Scientist: The target is ribosomal RNA large subunit methyltransferase H from Bacteroidota.

Target sequence: MHIEIWSVGKDNEAFIADGIAHYFKKIKPYNSIELVLLQTPKKAATTDTEKAKLQEEEMILKRLQPQHYLVLLDERGKMLASPQWAQQMQQMMNQGVKTLVLLIGGAYGVTDKVRQEAKQVWSLSALVFPHQMVRLLLAEQVYRALSILNNSPYHHS

Starting binder: SRVEELRRKIESIKEGIVALDEFSADQFGGNDGLGPDREDLQFLREMFARSLVRTRAELVAEEAREQ

Computed backbone of the complex, before any changes:
């Protein structure tokens, strides 16, 4: 199963990119993974919340394909402990999911159309984090879940 | 300016450390001590701390060049 983290927003600062690269290196023996940054062109940038969400919706829906299994990351989503993340990922692989897409929306969330495309809606935490930190923390959670599936000593509980 | 950029990067890294500490407490909180292994995030925190040290050193060097 291929894993893609989709994130709306700017390029990562160096310290974030380094952290993501660290976990991606540790994930790759288990599953292929990549980060997909969805950026509005600077000419089309806007401060109008609804217009920004519609631009983001267009980018997301244009990229979605039938083989994608979309999970939306949203603070109001279902919170899963690492063993439950692992169980969900194992079930997706057993169902023959080709590509798991973990979507982090923009600063104002996603439109109802994007939410309707999600197969599930999960939460990393009830806390609000800097947007680039969410990318990094998600990569760590994916690695932790895969460690559990493969009985790695990284996760001890 | 480059000095202002480096100062913003320092604040961003500091905010990242705070966020990491909050996430760690949220994920591994509780008095039983049996939550998920907190050492999993300690390496990441050390990476941030090293990045902070390097960026502060770069700021000092850049401040010396500008005056």
């Amino acid at each position: 199963m291929h894993i893609e983290i989709w994130s709306v927003g700017k390029d990562n600062e160096a310290f974030i990119a380094d952290g993501i690269a660290h976990y991606f290196k540790k994930i790759k023996p288990y599953n292929s993974i990549e980060l997909v940054l969805l950026q509005t062109p600077k000419k089309a940038a806007t401060t109008d919340t609804e217009k920004a969400k519609l631009q983001e919706e267009e980018m997301i829906l244009k990229r979605l394909q039938p083989q994608h299994y979309l999970v939306l990351l949203d603070e109001r989503g279902k919170m899963l402990a690492s063993p439950q993340w692992a169980q969900q990922m194992q079930q997706m692989m057993n169902q023959g999911v080709k590509t798991l897409v973990l979507l982090i929306g923009g600063a104002y969330g996603v439109t109802d159309k994007v939410r309707q495309e999600a197969k599930q809606v999960w939460s990393l935490s009830a806390l609000v984090f800097p947007h680039q930190m969410v990318r990094l923390l998600l990569a760590e959670q994916v690695y932790r879940a895969l460690s559990i599936l493969n009985n790695s000593p990284y996760h001890h509980s | 300016s480059r000095v202002e950029e480096l100062r913003r990067k320092i604040e961003s890294i500091k905010e990242g450390i705070v966020a990491l500490d909050e996430f760690s407490a949220d994920q591994f909180g509780g008095n039983d001590g049996l939550g998920p292994d907190r050492e999993d995030l300690q390496f990441l925190r050390e990476m941030f701390a090293r990045s902070l040290v390097r960026t502060r050193a770069e700021l000092v060097a850049e401040e010396a060049r500008e005056q």

Colleague: All structures and binding outcomes here are computed predictions, with no experiment behind them.

Scientist: Following E22G/F23Y, how does the binder compare with our reference, the starting design?

Colleague: It is predicted to bind comparably, so the reference stays. On the binder's first helix, F23 lies against target F129, L137 and Q141. Tyrosine keeps F129 and hydrogen-bonds to target S125 in a shifted pose, while G22 gives up only marginal contacts. Gains and losses may cancel.

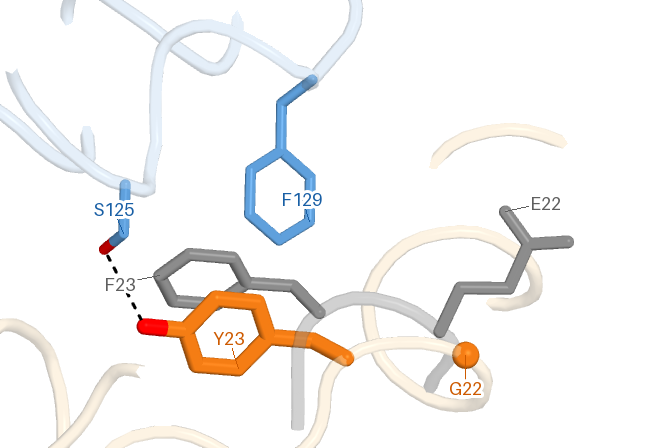
F23Y/E22G near target S125 and F129, with the old binder overlaid on the new pose; old side chains are gray, new ones orange and target residues blue. Here and below, any dashes link polar atoms that lie close in one sampled model; the text follows the consensus of the predictions, so the two can differ.

Scientist: Does S12Y/D37N cost us any binding?

Colleague: Yes, the predicted loss is large, and no reliable pose emerges. Binder S12 normally hydrogen-bonds to target E13 and touches F15, whereas binder D37 only grazes target R144. Tyrosine may be too bulky for the serine's place, but either swap could be responsible.

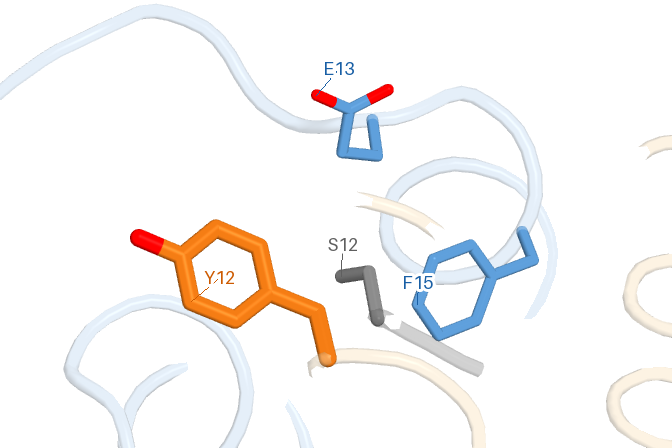
S12Y beside target E13 and F15.

Scientist: Where does A19I/D40I land relative to the reference?

Colleague: Far below it, with no dependable predicted pose. Binder A19 nestles against target F129 and M133, where a branched side chain might not fit. On the second helix, binder D40 bonds to target Y23 through its backbone, so that contact alone doesn't explain a need for aspartate.

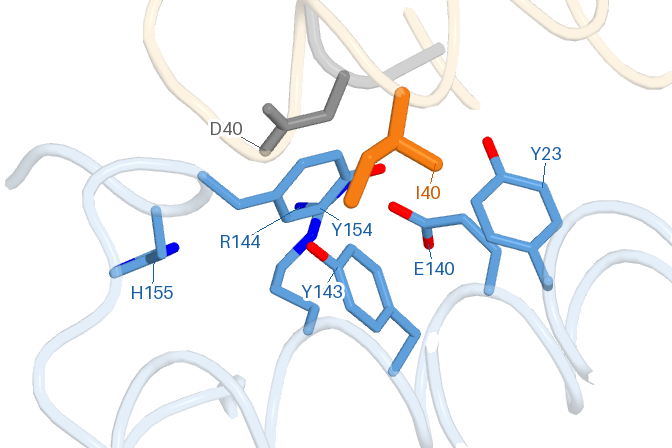
D40I overlaid on the earlier pose, near target Y23, E140 and R144.

Scientist: True or false: G16A/F23S would cost some binding.

Colleague: True, predicted binding falls. Binder A16 makes fuller contact with target F15 and M133 than glycine does, but S23 keeps only target F129, losing L137 and Q141. The pose shifts, and hydrogen bonds to target E13 and Y23 disappear. Losing the aromatic ring plausibly outweighs the added methyl.

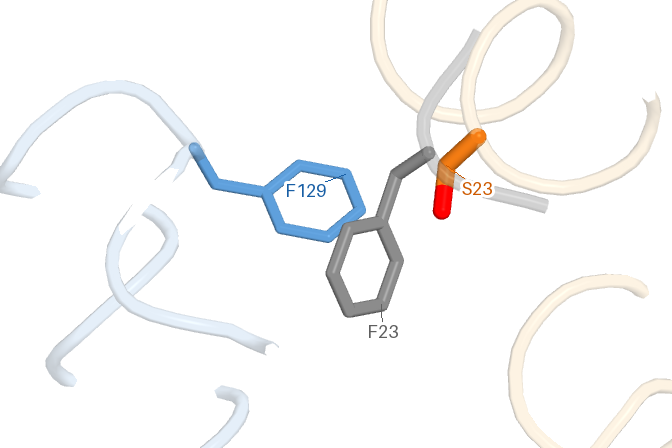
F23S beside target F129, with the old binder overlaid on the new pose.

Scientist: Is D40W/F43H a poorer binder than the reference?

Colleague: Yes, far poorer in the prediction, which cannot place it reliably. Binder F43 rests against target H22, and histidine offers a smaller, more polar ring. Tryptophan at 40 also replaces a small acid with considerable bulk. Either could disturb the second helix's fit.

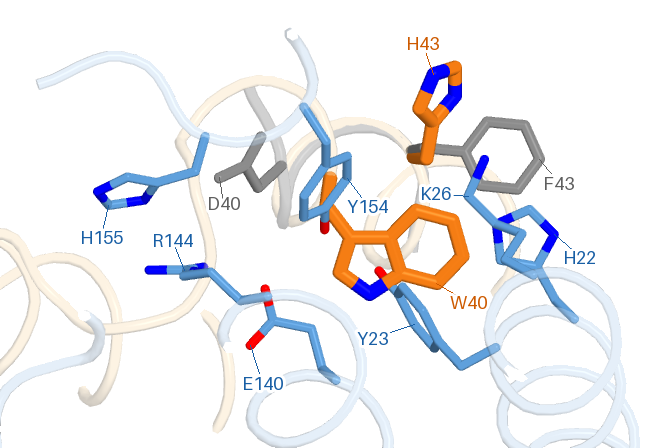
D40W/F43H overlaid on the earlier pose, near target H22, Y23 and K26.

Scientist: How does the binder compare after L44I/M47L?

Colleague: It is predicted to bind far worse. Binder I44 retains leucine's partners, target Y23 and L136, but L47 loses methionine's contact with target D18 and only brushes G19. The pose shifts, and binder F23 leaves target L137 and Q141. Altered branching may change how the helix seats.

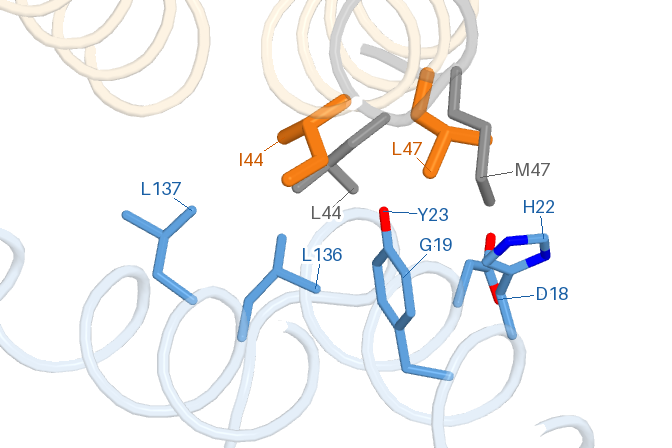
L44I/M47L among target D18, G19, Y23 and L136.

Scientist: Does D26S/F48Y cost us anything?

Colleague: Yes, a great deal of predicted binding, leaving no trustworthy pose. Binder D26 hydrogen-bonds to target S125 and touches L127, which serine may be too short to do. Binder F48 sits among target F15, M133 and L136, a greasy patch that may not welcome tyrosine's hydroxyl.

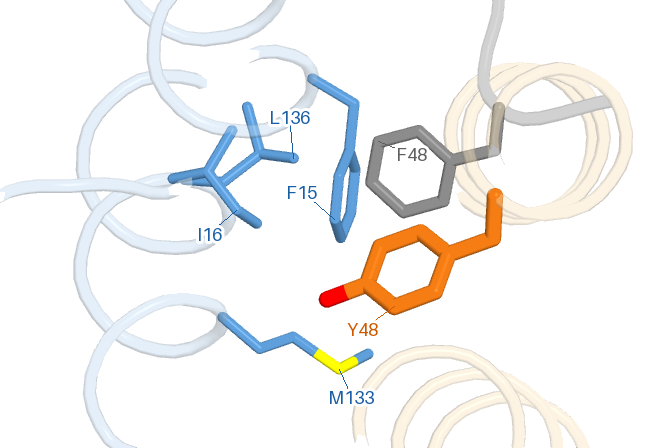
F48Y among target F15, I16, M133 and L136.

Scientist: Where does F23V/D40W land?

Colleague: Far below the reference, and its predicted placement is uncertain. Valine probably cannot span target F129, L137 and Q141 as binder F23 does. Tryptophan again replaces binder D40 near target Y23, so the two effects cannot be separated.

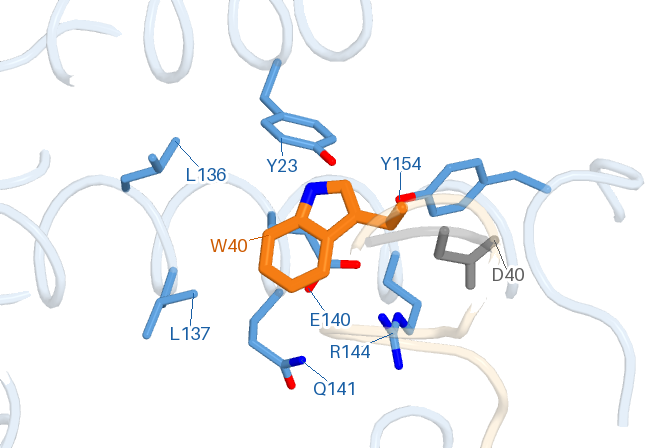
D40W overlaid on the earlier pose, near target Y23, L137 and E140.

Scientist: True or false: Q27L/D37L would weaken binding.

Colleague: True, sharply so in the prediction, with no convincing pose. Binder Q27 only skims target L124 and Q141, as binder D37 does target R144. Both swaps remove polar groups near polar target residues, but such faint contacts don't explain so large a drop.

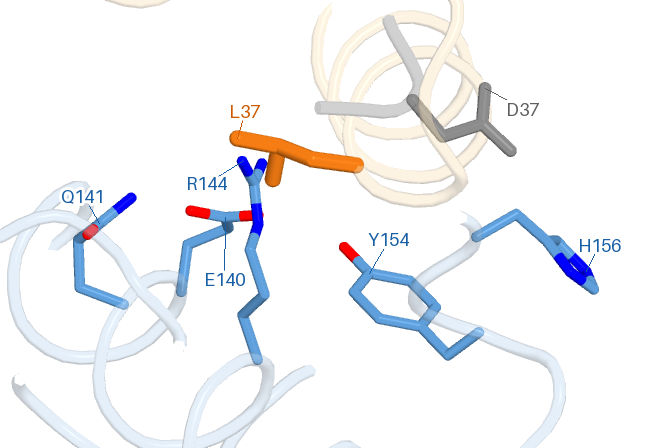
D37L overlaid on the earlier pose, near target E140, Q141 and R144.

Scientist: Is D26E/L44V a poorer binder?

Colleague: No, it is predicted to be far better, and it becomes the reference. Binder E26 keeps the bond to target S125 and the contact with L127, and adds a hydrogen bond to the backbone of A126, plausibly through its extra reach. The smaller V44 touches target H22 and Y23 instead of Y23 and L136. Elsewhere, binder L20 meets target M133, and binder P36 and D37 engage target Y154. Neither swap can take sole credit.

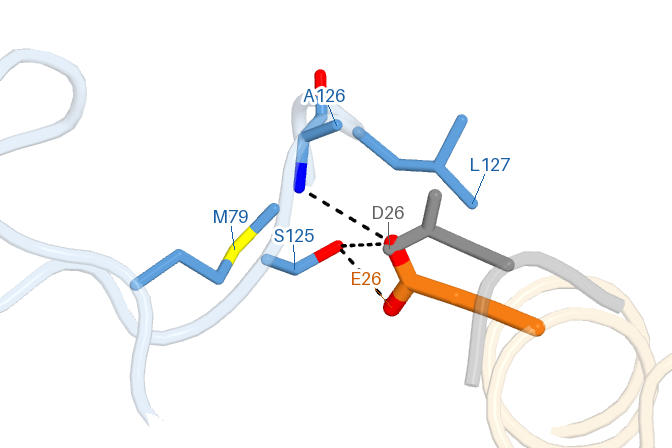
D26E beside target S125, A126 and L127.

Scientist: Following L20V/F48W, how does it compare with that new reference?

Colleague: Predicted binding is far worse, with no settled pose. Valine may fall short of target M133, which binder L20 reaches. Tryptophan may overfill the space binder F48 occupies between target F15, M133 and L136. Both remain hydrophobic, suggesting that shape matters here.

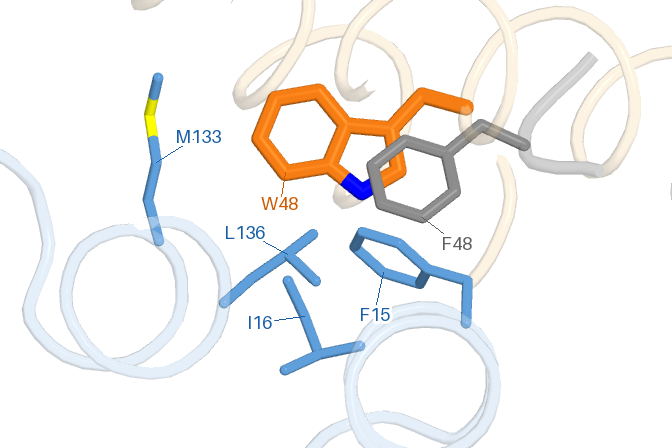
F48W among target F15, I16, M133 and L136.

Scientist: Does E15L/G16F cost us binding?

Colleague: Yes, predicted binding drops. Both binder positions go from glancing to close contact: L15 with target P130, and F16 with target F15, I16, P130 and M133. However, binder S12 loses target E13 and F15, and binder A19 loses target M133. The added bulk seems to displace its neighbours.

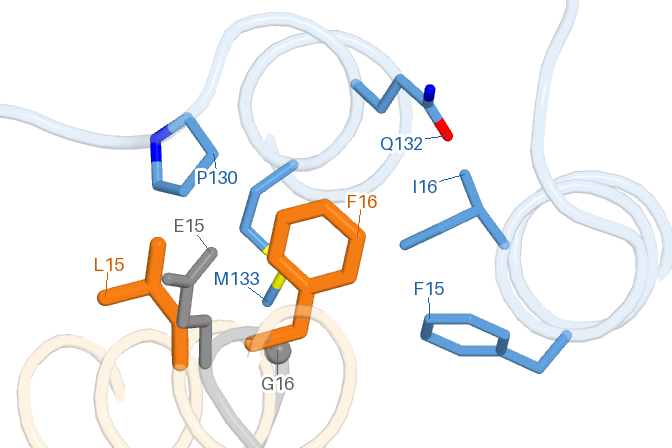
G16F/E15L near target F15, I16, P130 and M133.

Scientist: Where does D37F/L41H land?

Colleague: Far below the reference, without a credible predicted pose. In the reference, binder D37 forms a salt bridge with target R144 and hydrogen bonds with Y154 and H156, while binder L41 leans on target E140. Phenylalanine removes the charge and histidine makes position 41 more polar; this pair alone cannot tell us which matters.

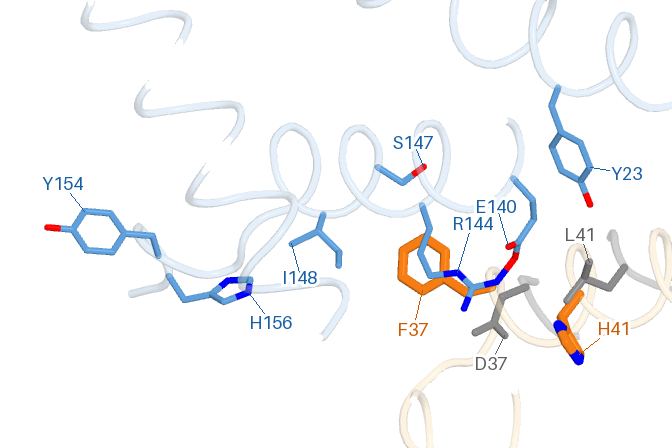
D37F/L41H near target E140, R144, Y154 and H156.

Scientist: True or false: D40Y/L41Y would sacrifice some binding.

Colleague: True, the computed loss is large and the pose unresolved. In this reference, binder D40 hydrogen-bonds to target H22 and Y23 and forms a salt bridge with K26. Tyrosine cannot supply that charge, and another ring at 41, beside target E140, may add crowding.

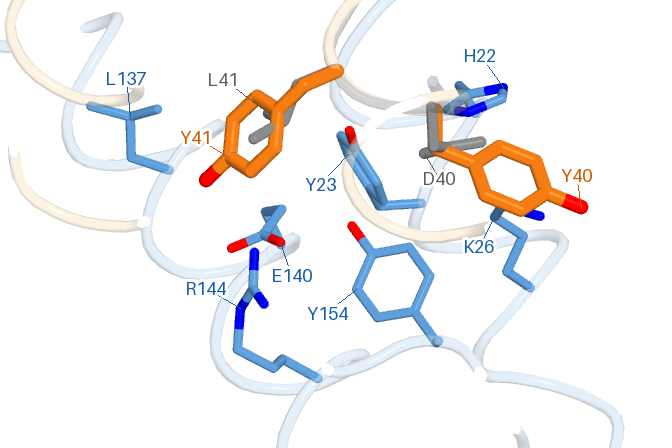
D40Y/L41Y overlaid on the earlier pose, near target H22, Y23, K26 and E140.

Scientist: Is D40L/S51M a poorer binder?

Colleague: Yes, it is modelled as far poorer, and in a different pose. Binder L40 lies against target L137 and Q141, away from aspartate's polar partners. Binder S51 hardly reaches target F15, whereas M51 meets target D18 and H22. Losing the aspartate's bonds may let the binder settle in a less favorable arrangement.

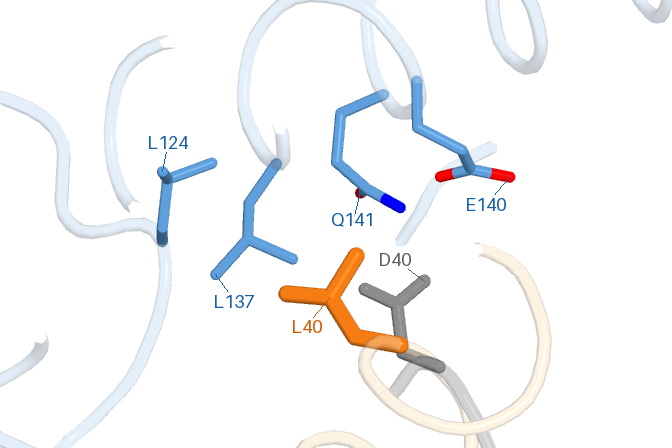
D40L near target L137 and Q141, with the old binder overlaid on the new pose.

Scientist: How does the binder fare following E22H/Q27E?

Colleague: It is expected to bind far worse. The new histidine makes firmer contact with target L127, while position 27 stays peripheral, near target Q141. Elsewhere, binder S12, P36 and D37 lose contacts with target E13, Y154 and R144, respectively. Those losses may matter, as the local changes explain little.

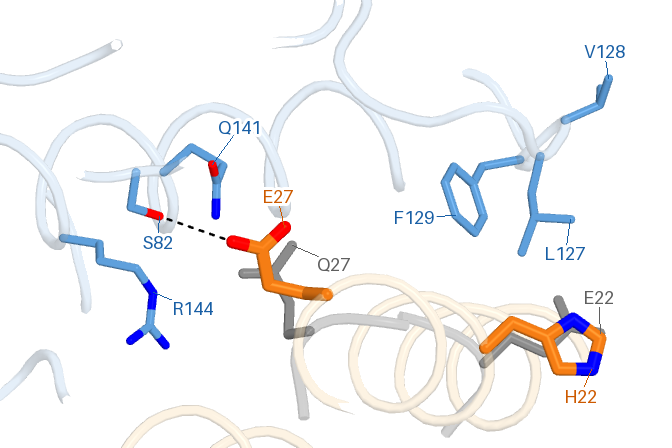
Q27E/E22H near target S82, L127, Q141 and R144.

Scientist: Does E22L/D37F cost us anything?

Colleague: No, it gains predicted binding and becomes the reference. Binder L22, like the glutamate, only grazes target L127 and F129. Binder F37 trades aspartate's salt bridge and hydrogen bonds for packing against target Y143, R144, S147 and I148, a helical surface that appears to suit a ring. Binder L41 also gains target Y23. The contacts point to F37, though L22 may contribute, and they suggest that the trouble with D37F/L41H involves the histidine.

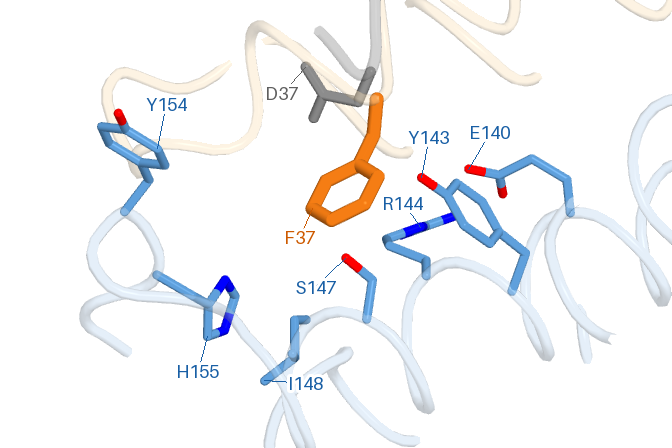
D37F beside target Y143, R144, S147 and I148.

Scientist: Where does F37M/V44I land relative to this reference?

Colleague: Far below it in predicted binding. Binder M37 keeps target R144 but exchanges Y143, S147 and I148 for Y154 and H155. Binder I44 keeps target H22 and Y23 but exchanges L136 for G19. A flexible chain may replace the ring poorly, or isoleucine may be too large a branched residue for valine's place.

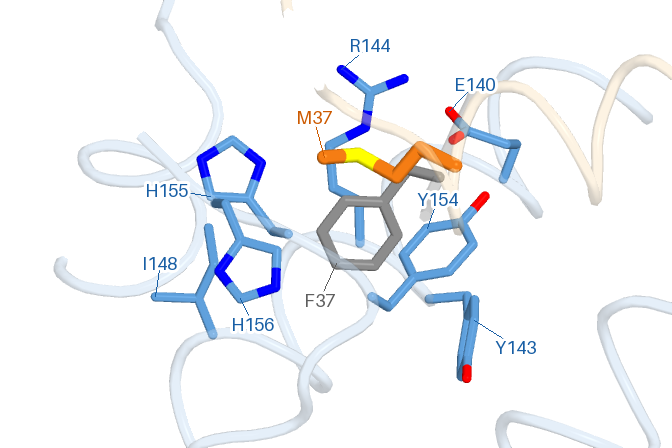
F37M near target Y143, R144, I148, Y154 and H155.

Scientist: Which design is best overall?

Colleague: The one carrying E22L/D26E/D37F/L44V. It is predicted to bind far better than the start, and its interface is modelled with confidence.

Its sequence: SRVEELRRKIESIKEGIVALDLFSAEQFGGNDGLGPFREDLQFVREMFARSLVRTRAELVAEEAREQ

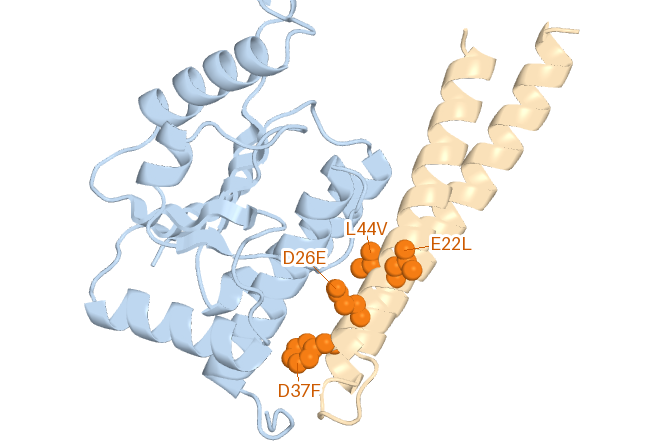
The whole final complex, with the target pale blue, the binder pale orange and side chains that differ from the start as orange spheres.

Scientist: So what does this target want from a binder?

Colleague: The predictions favor closely fitted hydrophobic contacts flanked by acidic anchors. Binder I13, A19, L20 and F48 cover the patch formed by target F15, F129, M133 and L136. An aromatic ring at binder position 23 meets target F129, and phenylalanine at 37 lies along the target helix around R144. Binder L41, F43, V44 and M47 line the target stretch from D18 to Y23.

For anchors, they favor glutamate at binder position 26, reaching target S125 and the A126 backbone, and aspartate at 40, facing target H22, Y23 and K26.

They disfavor variants that replace binder D40, enlarge the small residues at 12, 16 or 19, remove the ring at 23, put isoleucine at 44, or put tyrosine or tryptophan at 48. Because the swaps come in pairs, each single-position preference remains an inference.